Designing an antibody against an ArsR family regulator

How does a binder grip a surface where small nonpolar patches lie among charged and polar side chains? Covering the patches is favorable, but every polar group buried along with them gives up its water and needs a new partner. This is the problem posed by our site on an ArsR family transcriptional regulator from Methylobacterium. All structures and binding outcomes here are computed predictions, and none comes from an experiment.

The target sequence is: MVEHSPQKLDGVFHALADRTRRAMVDQLASGQRTVSELAAPHAMSLAAASKHVRVLEEAGLLRRAVEGRVHRCSLERQPLVQALSWLRTYTAFWDERLDALDDLLNDEHDDDRN

The starting antibody Fv is: VH: QVQLQESGPGLVAPSQSLSITCTVSGFSLTNRSVNWVRQPPGKGLEWLGMIFVYGSTDYNSALKSRLSISKDNSKSQVFLKMNSLHTDDTARYYCARGFLGLMDYWGQGTTLTVSS VL: DIVLTQSPASLSASVGETVTITCRASGNEVYLDAWYQQKQGKSPQLLVYYTDNLADGVPSRFSGSGSGTQYSLKINSLQPEDFGSYYCQHSYDSPWTFGGGTKLEIK

Predicted complex (target, then binder):
Amino acid sequence: MVEHSPQKLDGVFHALADRTRRAMVDQLASGQRTVSELAAPHAMSLAAASKHVRVLEEAGLLRRAVEGRVHRCSLERQPLVQALSWLRTYTAFWDERLDALDDLLNDEHDDDRN
Amino acid sequence: QVQLQESGPGLVAPSQSLSITCTVSGFSLTNRSVNWVRQPPGKGLEWLGMIFVYGSTDYNSALKSRLSISKDNSKSQVFLKMNSLHTDDTARYYCARGFLGLMDYWGQGTTLTVSS
Amino acid sequence: DIVLTQSPASLSASVGETVTITCRASGNEVYLDAWYQQKQGKSPQLLVYYTDNLADGVPSRFSGSGSGTQYSLKINSLQPEDFGSYYCQHSYDSPWTFGGGTKLEIK
Repeated sequence: MVEHSPQKLDGVFHALADRTRRAMVDQLASGQRTVSELAAPHAMSLAAASKHVRVLEEAGLLRRAVEGRVHRCSLERQPLVQALSWLRTYTAFWDERLDALDDLLNDEHDDDRN
Repeated sequence: QVQLQESGPGLVAPSQSLSITCTVSGFSLTNRSVNWVRQPPGKGLEWLGMIFVYGSTDYNSALKSRLSISKDNSKSQVFLKMNSLHTDDTARYYCARGFLGLMDYWGQGTTLTVSS
Repeated sequence: DIVLTQSPASLSASVGETVTITCRASGNEVYLDAWYQQKQGKSPQLLVYYTDNLADGVPSRFSGSGSGTQYSLKINSLQPEDFGSYYCQHSYDSPWTFGGGTKLEIK
């Protein structure tokens, strides 16, 4: 079991409930990015990208460093670990109801695509 | 079951081009990135690059001028191309599923030998 | 490029011993993403992620730790299946790099 703040965990799941923000998290997991660099693959305005970045920052998933005029974004991994641990409790904890549902869906461990 | 399998030419002459295909199953390329990593005989691991879910790529800067990674989501295939091969490119080439900076499932790898 | 320096490069140990492998990053601040295990003739396998989380199916005798630029992998009570090579890896910045590896051999 993983200890975590209910409000912090709620923020993480809210932030990750958006396809664009999940893609931005993946970009940040591969290296630091400016807001402009995060926006580029999604063909969105800087203003729209900044909104997403703020949601990630408020969830604790993104940290900014200011170097002159440049804001460099990096991923904070600890809130993701906490969210993953919570999810693993659901998928790894096989009570009879969850096990029966998983059996019907024919899902295998080590694959979180189902 | 998540599986990745590399398929390549085995033996190639210097100055030629390499093309390796990574065929994936048990997950969708619309949901996970894929990385390419190589390992020269008896040596460590070298990251070559990756392709993101949305199709953009990132390459090891030392090799960027010779590398191209692409994919076909509908065929569940990722492609590595490398031009202007040298004998130093002799290695085992792996594809690996990406997950938030991790490589959680690896293929068995395919060996490339670059020799006259 | 961020260089990951693993120590030791090779290590001989007996079954039942406890060993520690270290990984030091160049630069000021790097978050170590993973440790991989590679048995002879096999592909690497994810062992530990995000410093101290065990991948699925990894025995609790493995543990990771560290912060800043200094990270460790500890293997308690070595088993025959633990012998092989170990690599640390980061994705903090591009390019992603691996440590040079630690070959763990049976004494």

Heavy and light chain residues carry the prefixes H: and L:, and target residues have none. Numbering runs sequentially along each chain. Each mutant is built on, and compared with, the best design so far.

We begin with H:F52Y/L:E29Q. H:Phe52, in CDR-H2, lies against Asp26, Gln27 and Ser30 on a target helix, while L:Glu29, in CDR-L1, forms a salt bridge with Arg63. Predicted affinity falls sharply, and the starting design stays. The mutant has no reliable placement on the target. The added hydroxyl may fit poorly, or the lost charge pair may matter.

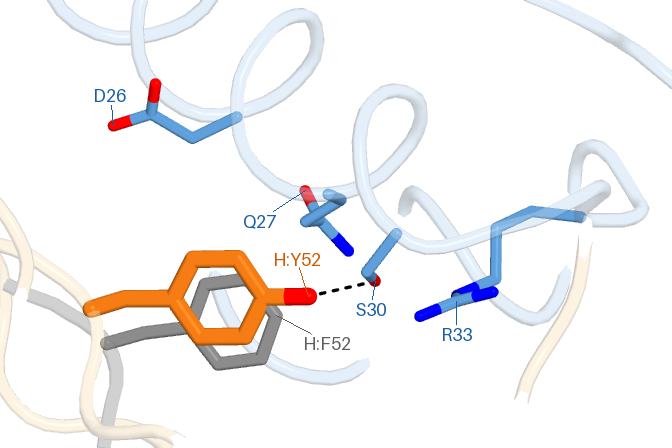
H:F52Y is shown near Asp26, Gln27 and Ser30, with the old side chain gray, the new one orange and target residues blue. Each close-up shows one of several predicted models, with close polar atoms joined by dashes; the text counts only contacts that most of the models share.

In H:S33N/H:Y54F, the CDR-H1 serine only grazes Asp26, and the CDR-H2 tyrosine covers Ala23, Gln27 and Pro41. Computed binding goes up, making this the best design so far. H:Asn33 hydrogen bonds to Asp26, H:Phe54 adds His42 to the tyrosine's contacts, and H:Asp58 gains a salt bridge with Arg33. The longer amide plausibly reaches the carboxylate better, and a ring without a hydroxyl may settle more easily beside proline. Either substitution could be responsible.

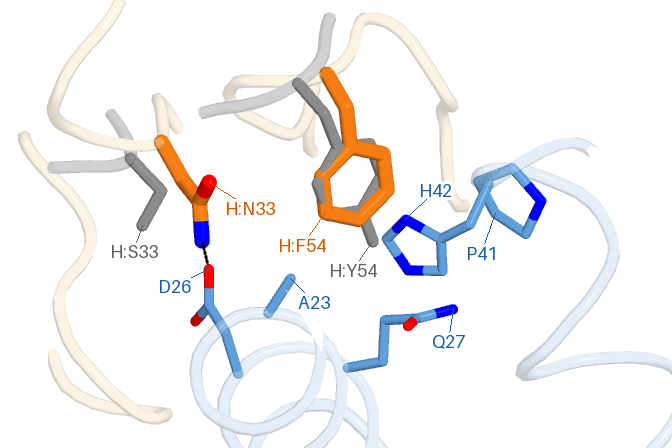
H:Y54F and H:S33N appear with Ala23, Asp26, Gln27, Pro41 and His42.

H:F52Y/L:N53S pairs the same tyrosine substitution with a change in CDR-L2, where L:Asn53 brushes Val81. Predicted affinity is much lower, and no dependable complex emerges. With H:Tyr52 common to two such mutants, suspicion falls on its hydroxyl, which may be costly to bury against the helix.

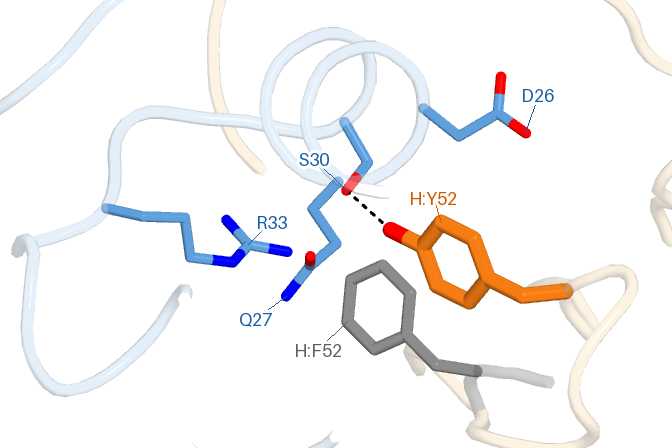
H:F52Y is drawn beside Asp26, Gln27, Ser30 and Arg33.

H:L100V/H:G101D alters CDR-H3, where the leucine rests on Val25 and Ala29 and the glycine just reaches Ala29. Computed binding goes far down, leaving the binding mode uncertain. Valine may be too short for this nonpolar patch, and aspartate brings bulk and charge where there may be room for neither.

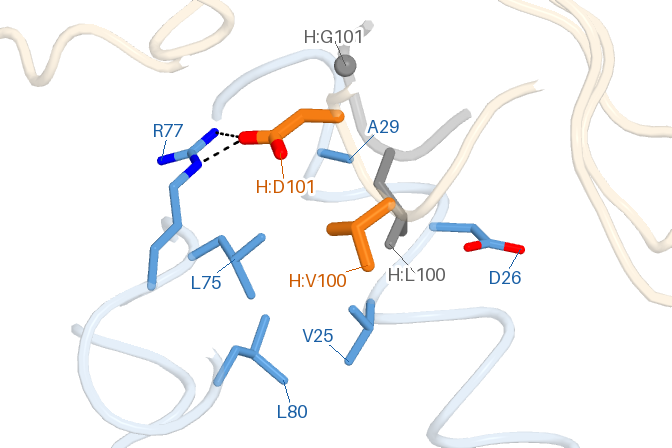
H:L100V and H:G101D are shown with Val25, Asp26, Ala29 and Arg77.

Next comes H:N31D/L:N53V. H:Asn31, in CDR-H1, has no lasting contact with the target, and L:Asn53 skims Val81. Predicted affinity rises, and both substitutions are carried forward. L:Val53 now sits against Val81, while H:Asp31 still finds no steady partner. Arg88 gains a hydrogen bond to the L:Leu54 backbone and a salt bridge with L:Asp56, a pairing also seen in the starting design. The H:Leu100 backbone bonds to Asp26, although L:Ser91 loses its hydrogen bond to Arg77. A compact nonpolar side chain probably suits Val81 and helps seat CDR-L2, but the new heavy chain charge could also contribute.

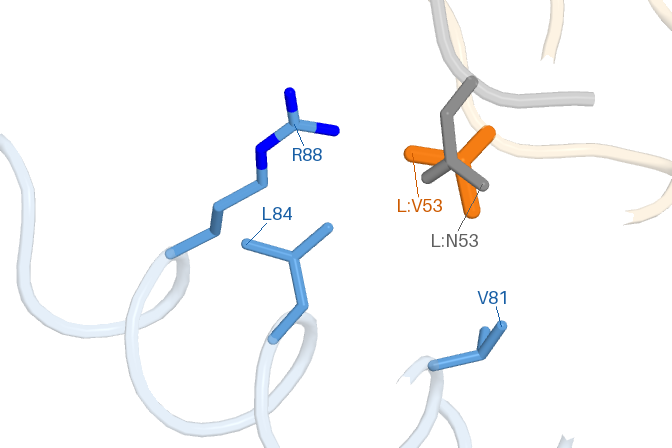
L:N53V is shown facing Val81, Leu84 and Arg88.

Consider H:F99I/L:D33S. H:Phe99, in CDR-H3, has only a glancing contact with Asp26, and L:Asp33, in CDR-L1, forms a salt bridge with Arg77. The result is a far lower predicted affinity. H:Ile99 is similarly peripheral, and L:Ser33 scarcely reaches Arg77. L:Ser91 recovers its bond to that arginine but loses its backbone bond with Gly31. The likeliest cost is leaving Arg77 without its countercharge.

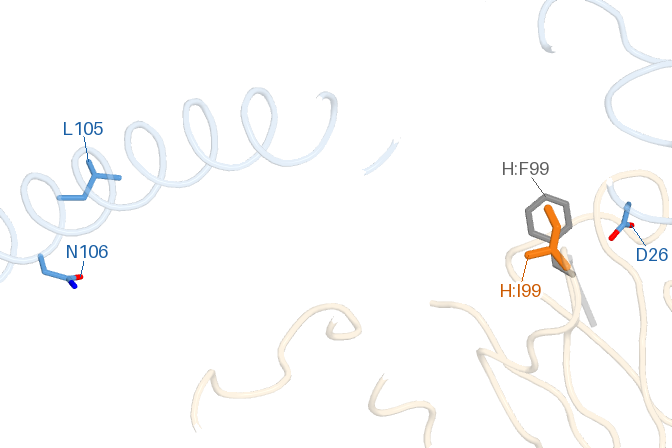
H:F99I appears with Asp26, Leu105 and Asn106.

L:Y31D/L:Y92S replaces two tyrosines, one in CDR-L1 lying along Arg77 and one in CDR-L3 against Gln32. Predicted affinity falls steeply, and the antibody cannot be placed with confidence. Aspartate might seem a natural partner for arginine, but these rings offer broad surfaces that short polar side chains probably cannot replace.

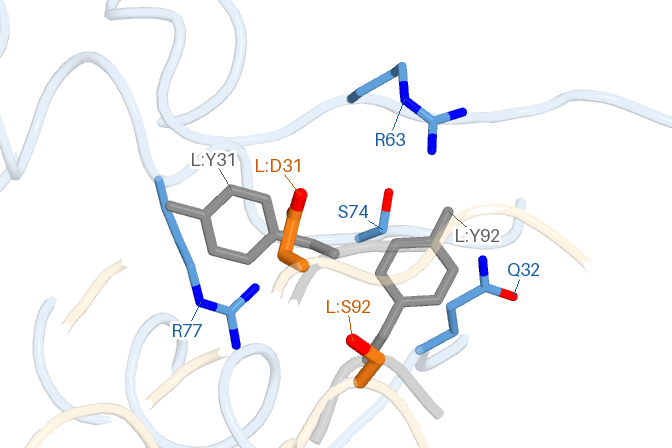
L:Y92S and L:Y31D are drawn with Gln32, Arg63, Ser74 and Arg77.

H:F52W/L:Y31D enlarges the ring that now contacts Gln27 and Ser30 and again removes the tyrosine beside Arg77. Computed binding goes down a long way, with no trustworthy structure to inspect. The repeat suggests that Arg77 benefits from an aromatic neighbor, though the bulkier tryptophan could be at fault too.

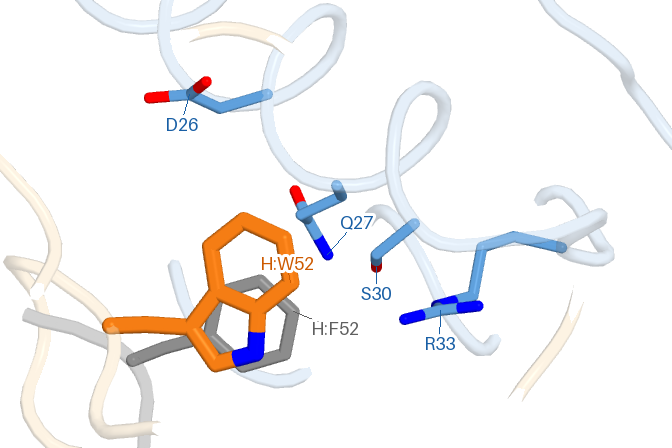
H:F52W is shown beside Asp26, Gln27, Ser30 and Arg33.

In H:F52W/L:D93Q, the same ring substitution accompanies one in CDR-L3, where L:Asp93 lightly meets Gly31 and Gln32. Here too predicted affinity is much lower. H:Trp52 contacts Asp26, Gln27 and Ser30, L:Gln93 grazes Ser30, and L:Val53 loses its hold on Val81. The larger ring may shift the whole antibody at the expense of a distant contact. Every mutant replacing H:Phe52 has fared badly, though each carries a second substitution.

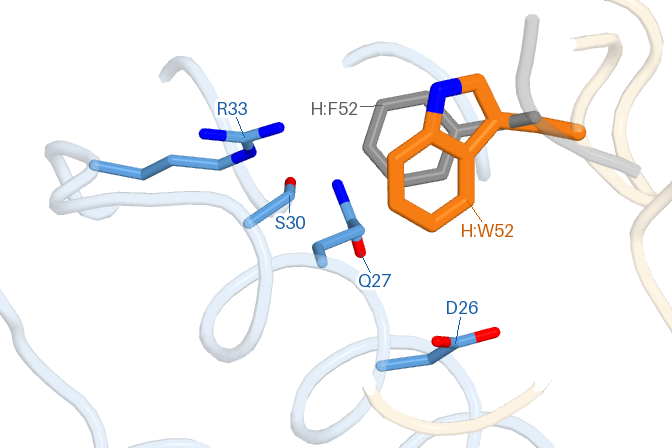
H:F52W is viewed with Asp26, Gln27, Ser30 and Arg33.

H:D31A/L:D33F removes two carboxylates, the first without a steady target partner and the second paired with Arg77. Predicted affinity falls heavily, and the model settles on no convincing arrangement. Phenylalanine can stack with arginine but cannot balance its charge, so the lost salt bridge is again a reasonable explanation.

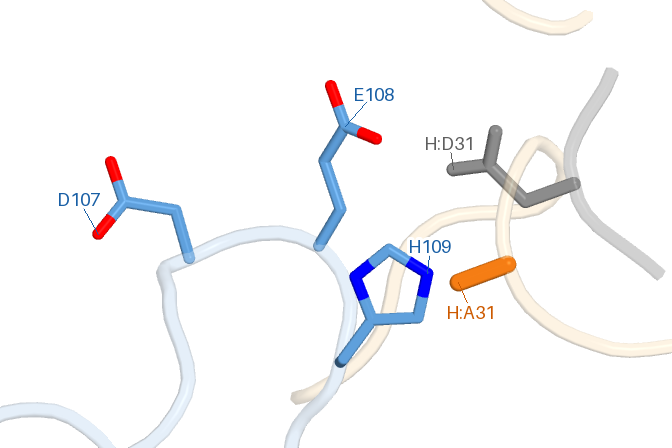
H:D31A is drawn with Asp107, Glu108 and His109.

With H:R32A/L:V53Q, we change a CDR-H1 arginine that makes no persistent target contact and the valine lying against Val81. Computed binding goes down, and the best design so far stands. L:Gln53 still contacts Val81 and adds a hydrogen bond to Arg88, but the salt bridge from L:Asp56 to Arg88 disappears. Trading a charge pair for a neutral hydrogen bond may be a poor exchange, and an indirect role for H:Arg32 remains possible.

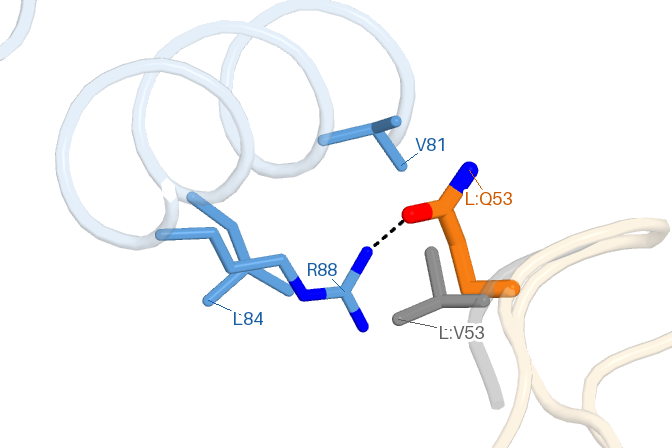
L:V53Q appears beside Val81, Leu84 and Arg88.

H:S56R/H:R97Q involves a CDR-H2 serine at the edge of Pro41 and an arginine at the base of CDR-H3 with no stable target contact. Predicted affinity is far lower, and the complex is poorly defined. The old contacts do not explain this. Perhaps the new arginine repels nearby Arg33, or the old one supports its loop.

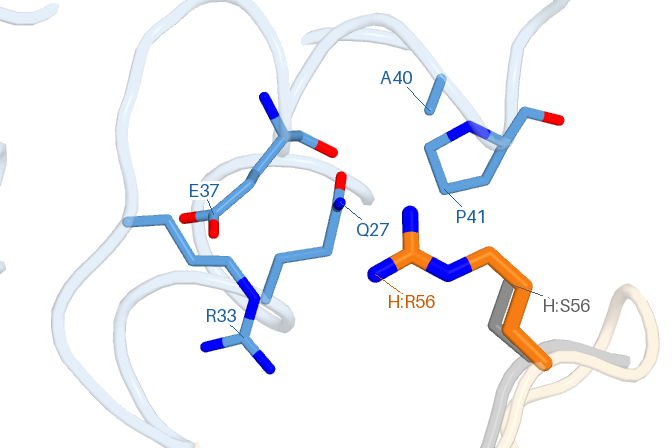
H:S56R, laid onto the earlier design's pose, is shown with Gln27, Arg33, Glu37 and Pro41.

H:D31Y/L:V53I puts a ring in place of the unpartnered aspartate and lengthens the valine at Val81 by one carbon. Computed binding goes sharply down. H:Tyr31 makes no steady contact, and L:Ile53 only brushes Val81, Leu84 and Arg88. Both L:Leu54 and L:Asp56 lose their bonds to Arg88, while L:Ser91 regains its bond to Arg77. Being nonpolar is apparently not enough at this position, where extra bulk may unseat CDR-L2. The loss of H:Asp31 could also count.

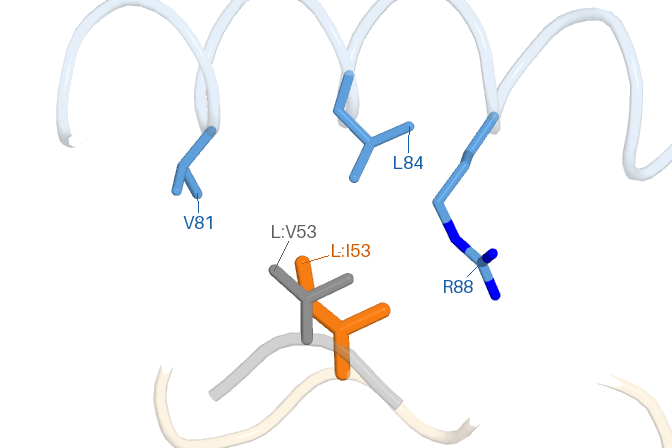
L:V53I is shown with Val81, Leu84 and Arg88.

L:D33F/L:L54G changes the aspartate paired with Arg77 and the leucine whose backbone bonds to Arg88. A large fall in predicted affinity follows, without a credible bound structure. Glycine retains the backbone groups but may loosen the loop. All the mutants lacking L:Asp33 point toward the importance of its negative charge.

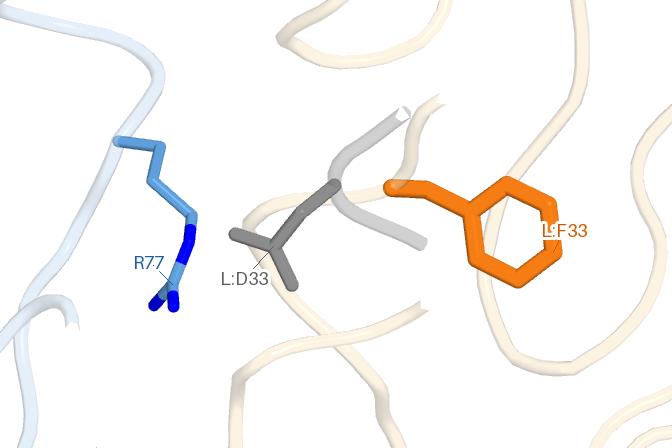
L:D33F, laid onto the earlier design's pose, is drawn beside Arg77.

In H:N33Y/L:S91A, the asparagine hydrogen bonds to Asp26, while the CDR-L3 serine bonds to the Ala29 backbone and, through its own backbone, to Gly31. Predicted affinity is much lower, and the antibody's position is unresolved. Alanine lacks the serine hydroxyl, and tyrosine may be too large to reproduce the asparagine's bond, so two polar anchors are probably lost together.

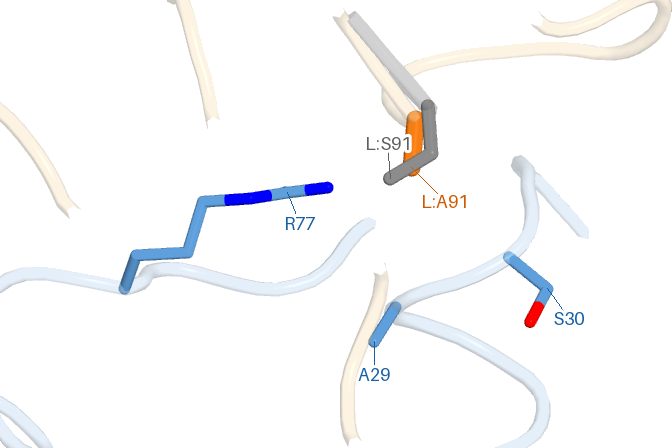
L:S91A, laid onto the earlier design's pose, is shown with Ala29, Ser30 and Arg77.

The best design overall combines H:S33N/H:Y54F with H:N31D/L:N53V. Its predicted affinity is far higher than that of the starting design, and its modelled interface is moderately confident.

Its sequence is: VH: QVQLQESGPGLVAPSQSLSITCTVSGFSLTDRNVNWVRQPPGKGLEWLGMIFVFGSTDYNSALKSRLSISKDNSKSQVFLKMNSLHTDDTARYYCARGFLGLMDYWGQGTTLTVSS VL: DIVLTQSPASLSASVGETVTITCRASGNEVYLDAWYQQKQGKSPQLLVYYTDVLADGVPSRFSGSGSGTQYSLKINSLQPEDFGSYYCQHSYDSPWTFGGGTKLEIK

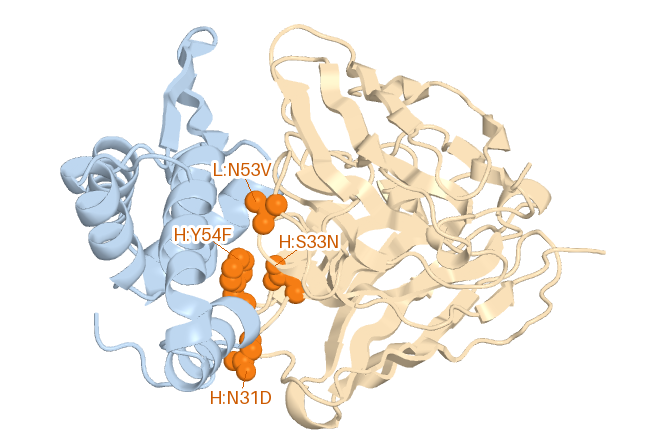
The whole complex is shown with the target pale blue, the binder pale orange and the side chains that differ from the start as orange spheres.

What does this target want? Since substitutions come in pairs, each preference is an inference. Around the helix bearing Asp26, the predictions favor phenylalanines at H:52 and H:54, leucine at H:100 over Val25 and Ala29, glycine at H:101, and asparagine at H:33 to bond with Asp26. L:Ser91 and L:Trp96 satisfy backbone groups at the end of that helix, and L:Tyr92 covers Gln32.

On the helix bearing Arg77, the predictions favor giving that arginine both a countercharge, L:Asp33, and aromatic neighbors, L:Tyr31 and L:Tyr50. Compact L:Val53 suits Val81, with L:Tyr49 against Leu84. Carboxylates at L:29, H:58 and L:56 meet Arg63, Arg33 and Arg88, respectively. The predictions argue against enlarging H:Phe52 or L:Val53, exchanging the contacting light chain tyrosines for short polar residues, and giving up a salt bridge for a neutral contact.